The binder, a nanobody, covered a patch of β-strands and adjoining loops on a YD repeat-containing protein from Prevotellaceae, a surface where aliphatic and aromatic side chains lay among charged ones. All structures and effects described here came from computation, and none was measured experimentally.

Target sequence: MVIAMCLSTVSSYAANNQSEAQKVEYRYEYDEQGRLAFKEMLSWDEATQQWQKSSRLTYKYFKNGYNEEVSQWNADKQTYDIPSQVTLYRSQAPNLTTVKTYKMNEAHDNMYLTSRTVVMEPLDAYLLALK

Starting nanobody: DVQLVESGGGLVQPGGSLRLSCAASGFTSSNVLLSWFRQAPGKEREFIGAINWNGDSEYYAVSEKGRFTISRDNSKNTLYLQMNSLRPEDTAVYYCAALEGPITTRYPEFYHYWGQGTLVTVSS

Predicted complex (target, then binder):
Amino acid sequence: MVIAMCLSTVSSYAANNQSEAQKVEYRYEYDEQGRLAFKEMLSWDEATQQWQKSSRLTYKYFKNGYNEEVSQWNADKQTYDIPSQVTLYRSQAPNLTTVKTYKMNEAHDNMYLTSRTVVMEPLDAYLLALK
Amino acid sequence: DVQLVESGGGLVQPGGSLRLSCAASGFTSSNVLLSWFRQAPGKEREFIGAINWNGDSEYYAVSEKGRFTISRDNSKNTLYLQMNSLRPEDTAVYYCAALEGPITTRYPEFYHYWGQGTLVTVSS
Repeated sequence: MVIAMCLSTVSSYAANNQSEAQKVEYRYEYDEQGRLAFKEMLSWDEATQQWQKSSRLTYKYFKNGYNEEVSQWNADKQTYDIPSQVTLYRSQAPNLTTVKTYKMNEAHDNMYLTSRTVVMEPLDAYLLALK
Repeated sequence: DVQLVESGGGLVQPGGSLRLSCAASGFTSSNVLLSWFRQAPGKEREFIGAINWNGDSEYYAVSEKGRFTISRDNSKNTLYLQMNSLRPEDTAVYYCAALEGPITTRYPEFYHYWGQGTLVTVSS
């Protein structure tokens, strides 16, 4: 377990110095290969004195990349809703990654593209790292 | 391991009908979206329609509504595509694809599993 050491950083400490700062806890689960599978955020509910589920990142891996899914906790159903947003990370070449973000439409029958970014490392920097 | 195997392709005359099958196995989740795509020579893969693992919801490309029907046999983990009123422009390789997780999408890059495809030729 990693304890947040906000005391060691001035800007982090100053942000945490706000009145009634929300208590937040993160829980992590890993797949059989040791890769992050879930990151769950919980917030402390002072009225009930209980941790409340809030949101979850889900990671799905495959040969040329991974998907990051964002889901919100539905307290009425006691489950996470279908993902509201998915980001697709795809390796197109050793030094080239595309990052596409999609949001779920209102009808929940498709996702639509909201952002597309191409991340390219200079090839010489990549080749030097390989040696 | 997830496997998808298409079958039922072949040569058919314009105006004819054809039923494709996709045998699916190896899923670890009950939240699976099963889809049909097609790819004509020189074109990108095109979404036809999808059905969720439970068979509750069907989704079709607007252009294919009314001619094509997706269905699933609950007892055999088999996805079907019934194609009617076939036209020469329906000539393509037809693919079965699957996506684990509670996501509905028409974008092929979301789909993790693909069959090898089955060729449909519509010609007189």

Residues were numbered sequentially along each chain, without an antibody numbering scheme. The starting nanobody met the target mainly through CDR3, with Y59 contributing from CDR2. Each round edited the best design so far, called the parent.

Round 1 made R106H, at an arginine that rested against target N110 and formed a backbone hydrogen bond with it. For this variant, the predicted strength of binding grew, and it became the parent. Histidine kept both interactions, and binder P102 gained contact with target I82. The long, charged side chain was apparently dispensable, although the contacts did not clearly explain the gain.

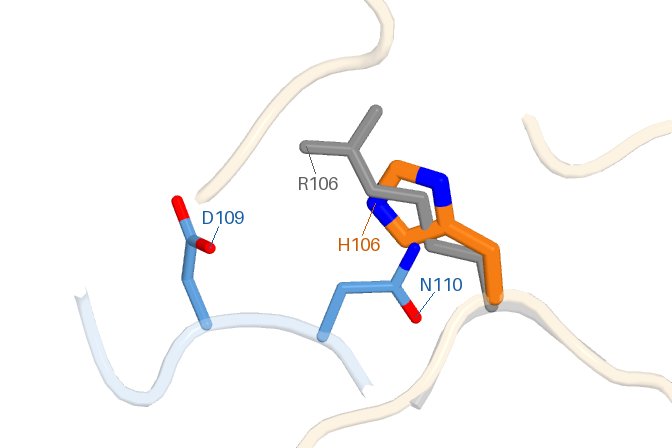
R106H beside target D109 and N110, with the old side chain gray, the new one orange and target residues blue. The close-ups each come from a single predicted structure, whose polar contacts are dashed; only those that persist from model to model count as bonds in the text.

Round 2 introduced T105Y, replacing a threonine hydrogen-bonded to target N110. Following this edit, the target was expected to be bound far worse than by the parent. The nanobody could not be placed with confidence, perhaps because a large ring did not fit where a small polar group had sat.

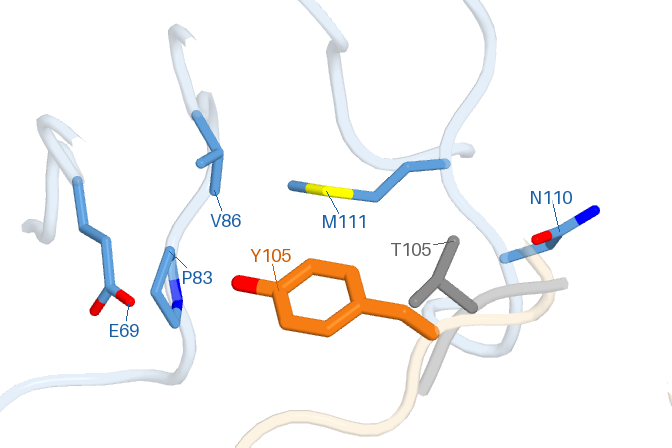
T105Y with target E69, P83, V86, N110 and M111.

In round 3, G101D altered a glycine that only grazed target K60. The edit greatly weakened predicted affinity. No reliable bound arrangement emerged, despite the prospect of pairing aspartate with lysine. The loop may have depended on the small size or backbone freedom of glycine.

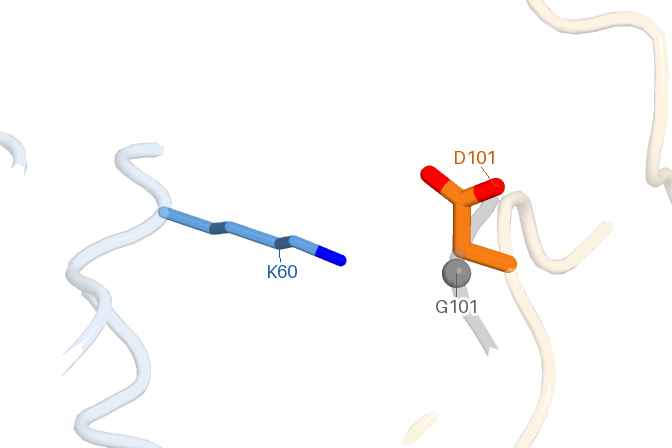
G101D near target K60.

Round 4 tested F110W, at a phenylalanine nestled against target V86, L88, Y102 and M111. For the F110W variant, modelled binding strength shrank sharply. Its position on the target was uncertain; plausibly, this hydrophobic patch could not accommodate the larger indole.

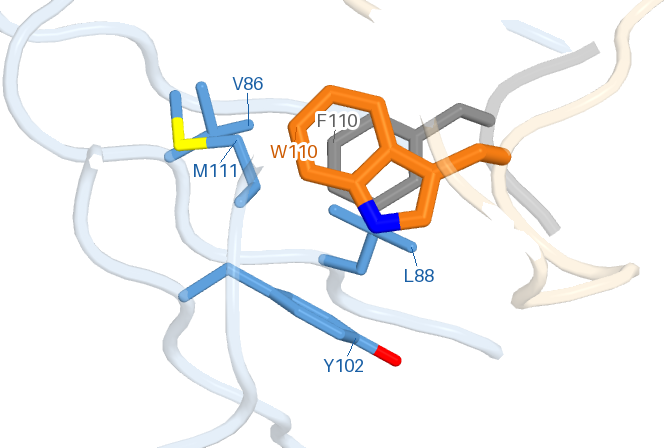
F110W among target V86, L88, Y102 and M111.

Round 5 combined T104W/H112L, where the threonine had leaned on target D109 and the histidine on target F62. With both edits, the target was predicted to be held much less well than by the parent. No dependable complex was obtained. Added bulk at binder position 104 or loss of the ring at 112 could have been responsible, but the two were not separated.

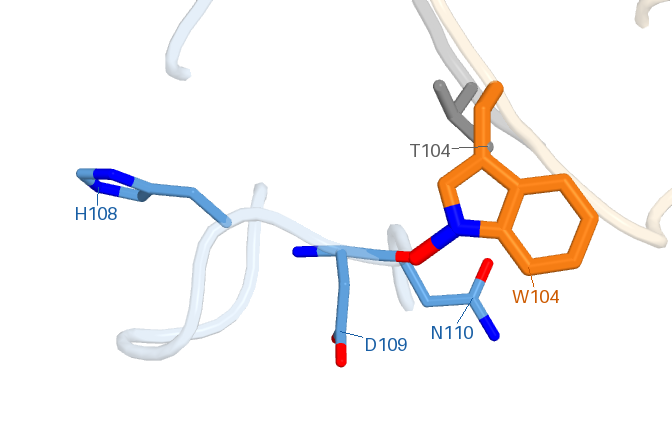
T104W with target H108, D109 and N110.

Round 6 made E109W. The glutamate had touched target L88 and formed a salt bridge with target K100, a hydrogen bond to target Y102 and a backbone hydrogen bond to target R90. The edit severely weakened computed affinity and left the binding geometry unresolved. Removing a carboxylate suited to both the lysine and the tyrosine hydroxyl was a likely cause.

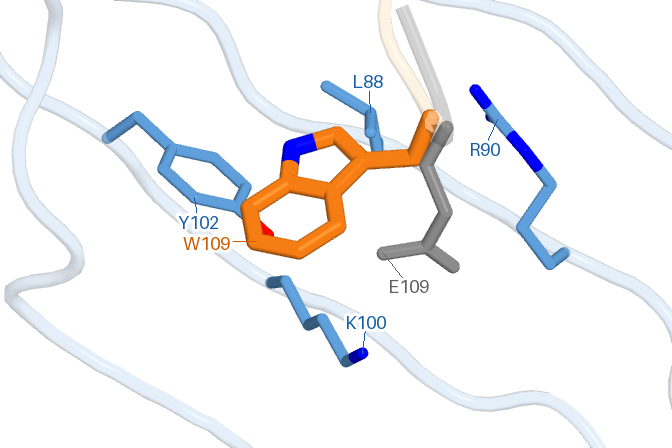
E109W, laid onto the parent's pose, with target L88, R90, K100 and Y102.

In round 7, T105H again replaced the threonine bonded to target N110. For this variant, the predicted strength of binding fell steeply. No trustworthy placement was found. Histidine can also form hydrogen bonds, so polarity alone seemed unable to make up for a different size and shape.

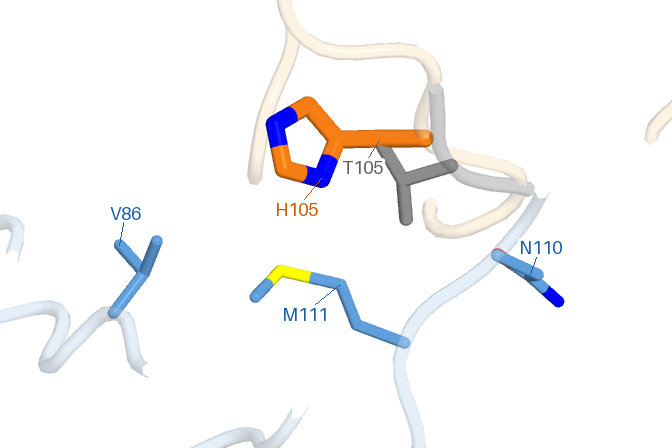
T105H with target V86, N110 and M111.

Round 8 tried F110Y, adding a hydroxyl to the ring that contacted target V86, L88, Y102 and M111. Following F110Y, binding was expected to be far poorer than the parent's. The new contacts could not be assigned reliably. The hydroxyl may have crowded the patch or been costly to bury there.

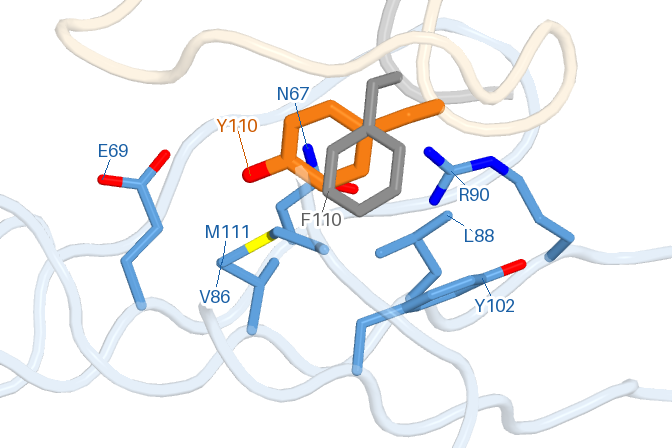
F110Y with target residues including V86, L88, Y102 and M111.

Round 9 paired Y59S/T105I, changing the tyrosine that lay against target D109 and the threonine bonded to target N110. Together the edits greatly reduced modelled affinity. The complex was too uncertain to interpret, and this round alone could not distinguish loss of the aromatic contact from loss of the threonine.

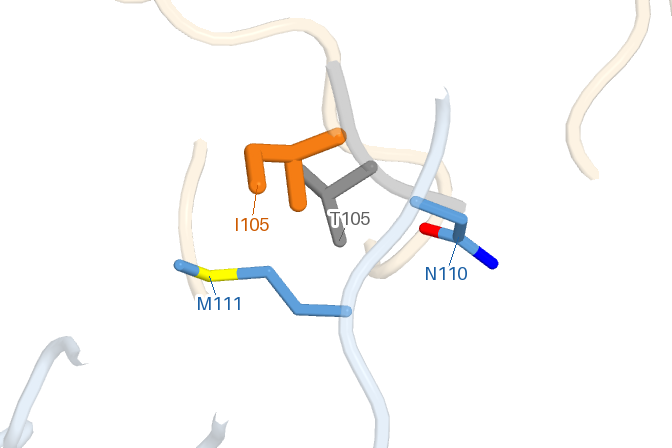
T105I with target N110 and M111.

Round 10 introduced T104V/F110L, at residues that touched target D109 and the target's V86, L88, Y102 and M111 patch, respectively. For this variant, predicted binding strength shrank. Valine kept its neighbour, whereas leucine reached only target L88 and Y102. Among other shifts, binder I103 gained target V86, binder H106 bonded to the backbone of target D109, and binder E109 lost its backbone bond to target R90. Poorer coverage of the patch by leucine was a plausible cause, though neither edit was tested alone.

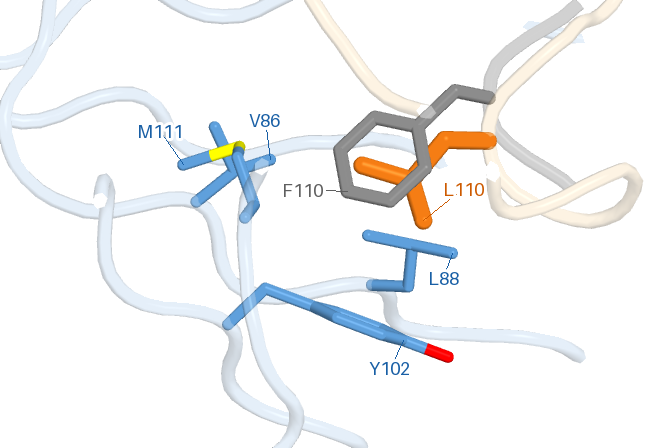
F110L among target V86, L88, Y102 and M111.

In round 11, E109I replaced the glutamate that engaged target L88, R90, K100 and Y102. After this edit, the target was predicted to be bound far worse than by the parent. No convincing bound structure resulted. As with tryptophan, hydrophobic surface apparently could not substitute for the salt bridge and side-chain hydrogen bond.

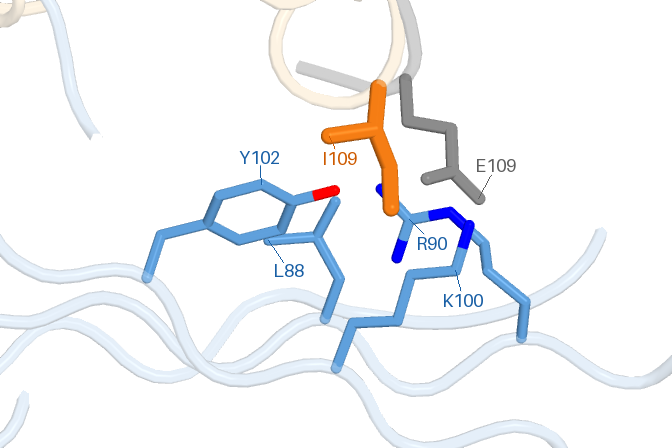
E109I, laid onto the parent's pose, with target L88, R90, K100 and Y102.

Round 12 made I103Y, at an isoleucine in contact with target E69, P83 and M111. The edit improved predicted affinity and was carried forward alongside R106H. Tyrosine retained those neighbours, reached target V86 and M104, and formed a hydrogen bond to target E69; binder P102 also settled against target P83. The ring probably covered more nonpolar surface while its hydroxyl found a suitable partner in the carboxylate.

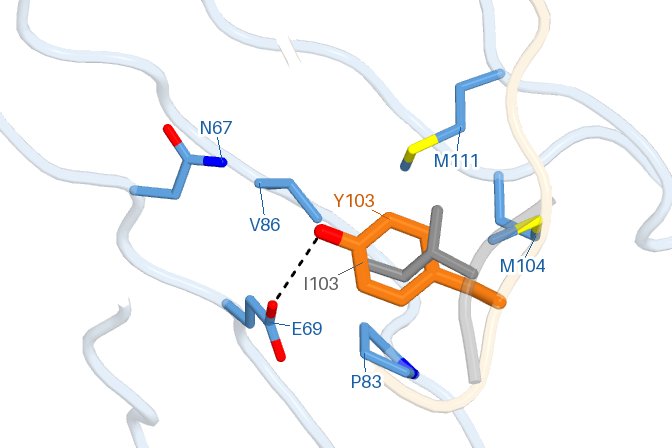
I103Y with target N67, E69, P83, V86, M104 and M111.

Round 13 tested H112F, where the histidine lay against target K60 and F62. For the H112F variant, computed binding strength declined. Phenylalanine stayed on target F62 but lost K60, suggesting that a smaller, polar ring better suited a site shared by an aromatic residue and a charged one.

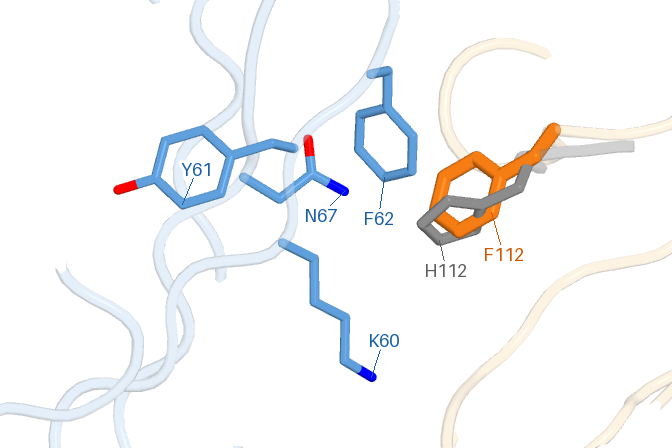
H112F with target K60, Y61, F62 and N67.

Round 14 combined P102T/Y107H; the proline had rested on target P83 and the tyrosine on target Y102. Following these edits, the target was expected to be bound better than by the parent, and both were kept. Threonine only brushed target I82, while histidine preserved the contact with target Y102 and added a hydrogen bond to the backbone of target M111. Binder Y103 also gained target I82. The new bond or release of the proline's constraint may have helped, but neither edit could be credited alone.

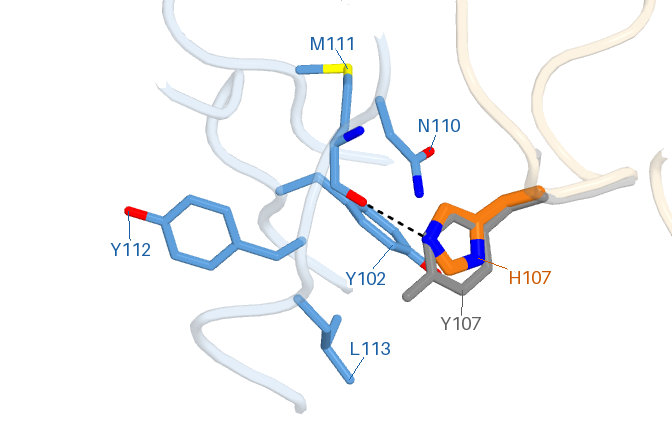
Y107H with target Y102, N110, M111, Y112 and L113.

Round 15 introduced Y59R/E109R. The tyrosine had contacted target D109, and the glutamate had engaged target L88, R90 and, through a salt bridge, K100. The pair weakened predicted affinity by a wide margin. Binder R59 found no stable partner, while binder R109 kept the backbone bond to target R90 but brought positive charge close to target K100. Repulsion in place of attraction probably contributed, although the edits were not separated.

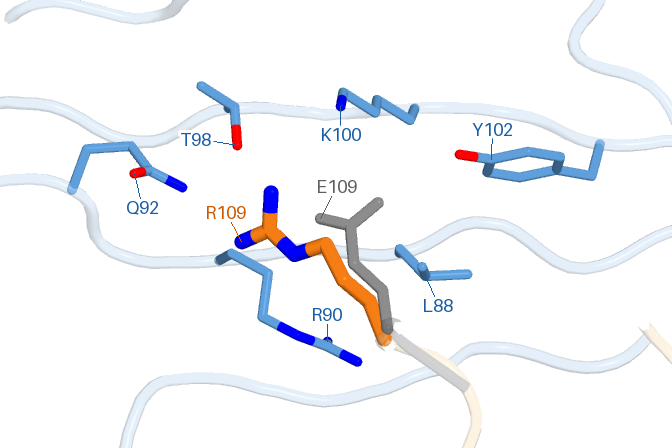
E109R with target L88, R90, Q92, T98, K100 and Y102.

Round 16 tested T105I alone. In this parent, the threonine made only glancing contact with target D109, N110 and M111. For the variant, modelled binding strength dropped sharply. Isoleucine pressed against target M111, and binder Y103 lost its packing against target E69 and M111. Because this parent already lacked the threonine's hydrogen bond, crowding was the likelier explanation, and it also fitted the tyrosine and histidine variants.

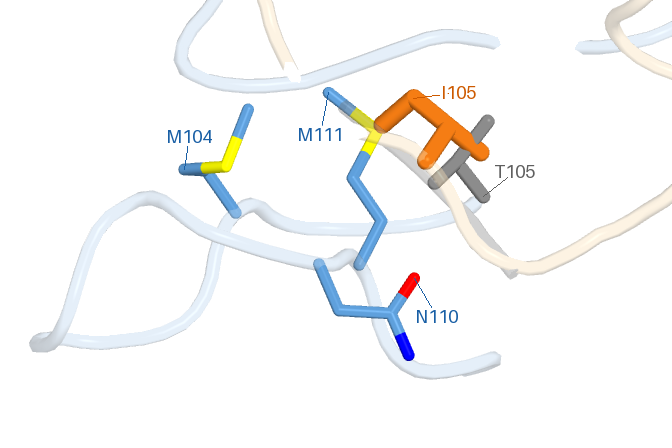
T105I with target M104, N110 and M111.

In round 17, G101Y replaced the glycine that skimmed target K60. Following G101Y, binding was predicted to be far worse than the parent's. The tyrosine contacted target E69 and P83 and hydrogen-bonded to the former, and binder E109 regained its bond to target Y102, but binder E100 lost its backbone bond to target K60. As with aspartate, a side chain here may have distorted the loop, at a cost the added contacts did not repay.

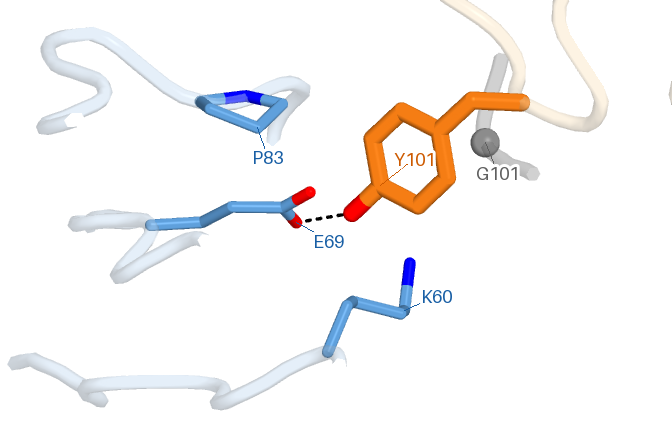
G101Y with target K60, E69 and P83.

The best design overall was that of round 14, carrying P102T/I103Y/R106H/Y107H. It was predicted to bind far better than the starting nanobody, with a confidently modelled interface.

Final nanobody: DVQLVESGGGLVQPGGSLRLSCAASGFTSSNVLLSWFRQAPGKEREFIGAINWNGDSEYYAVSEKGRFTISRDNSKNTLYLQMNSLRPEDTAVYYCAALEGTYTTHHPEFYHYWGQGTLVTVSS

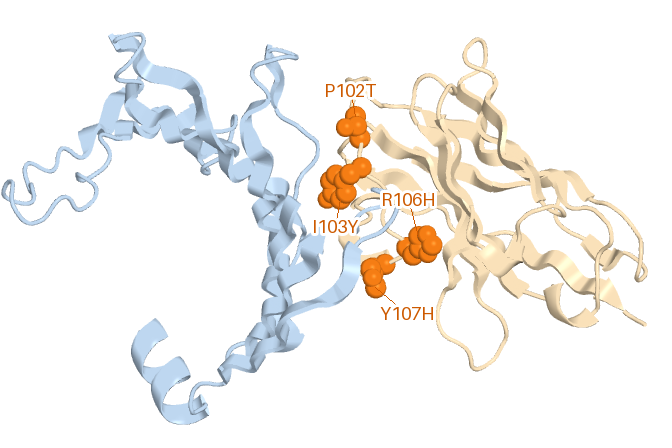
The final complex, with the target pale blue, the binder pale orange and side chains that differ from the start as orange spheres.

Taken together, the predictions favored an interface carried by CDR3, particularly binder positions 103, 109 and 110. They favored tyrosine at 103, spanning nonpolar surface and bonding to target E69; glutamate at 109, opposite target K100; and phenylalanine at 110, on target V86, L88, Y102 and M111. Histidines suited binder positions 106 and 112, and also 107 when accompanied by threonine at 102. Binder Y59 and T104 remained against target D109, though their individual importance was untested. The predictions argued against adding a side chain at binder G101, enlarging binder T105, placing hydrophobic or positive residues at binder position 109, or extending the ring of binder F110 by even a hydroxyl.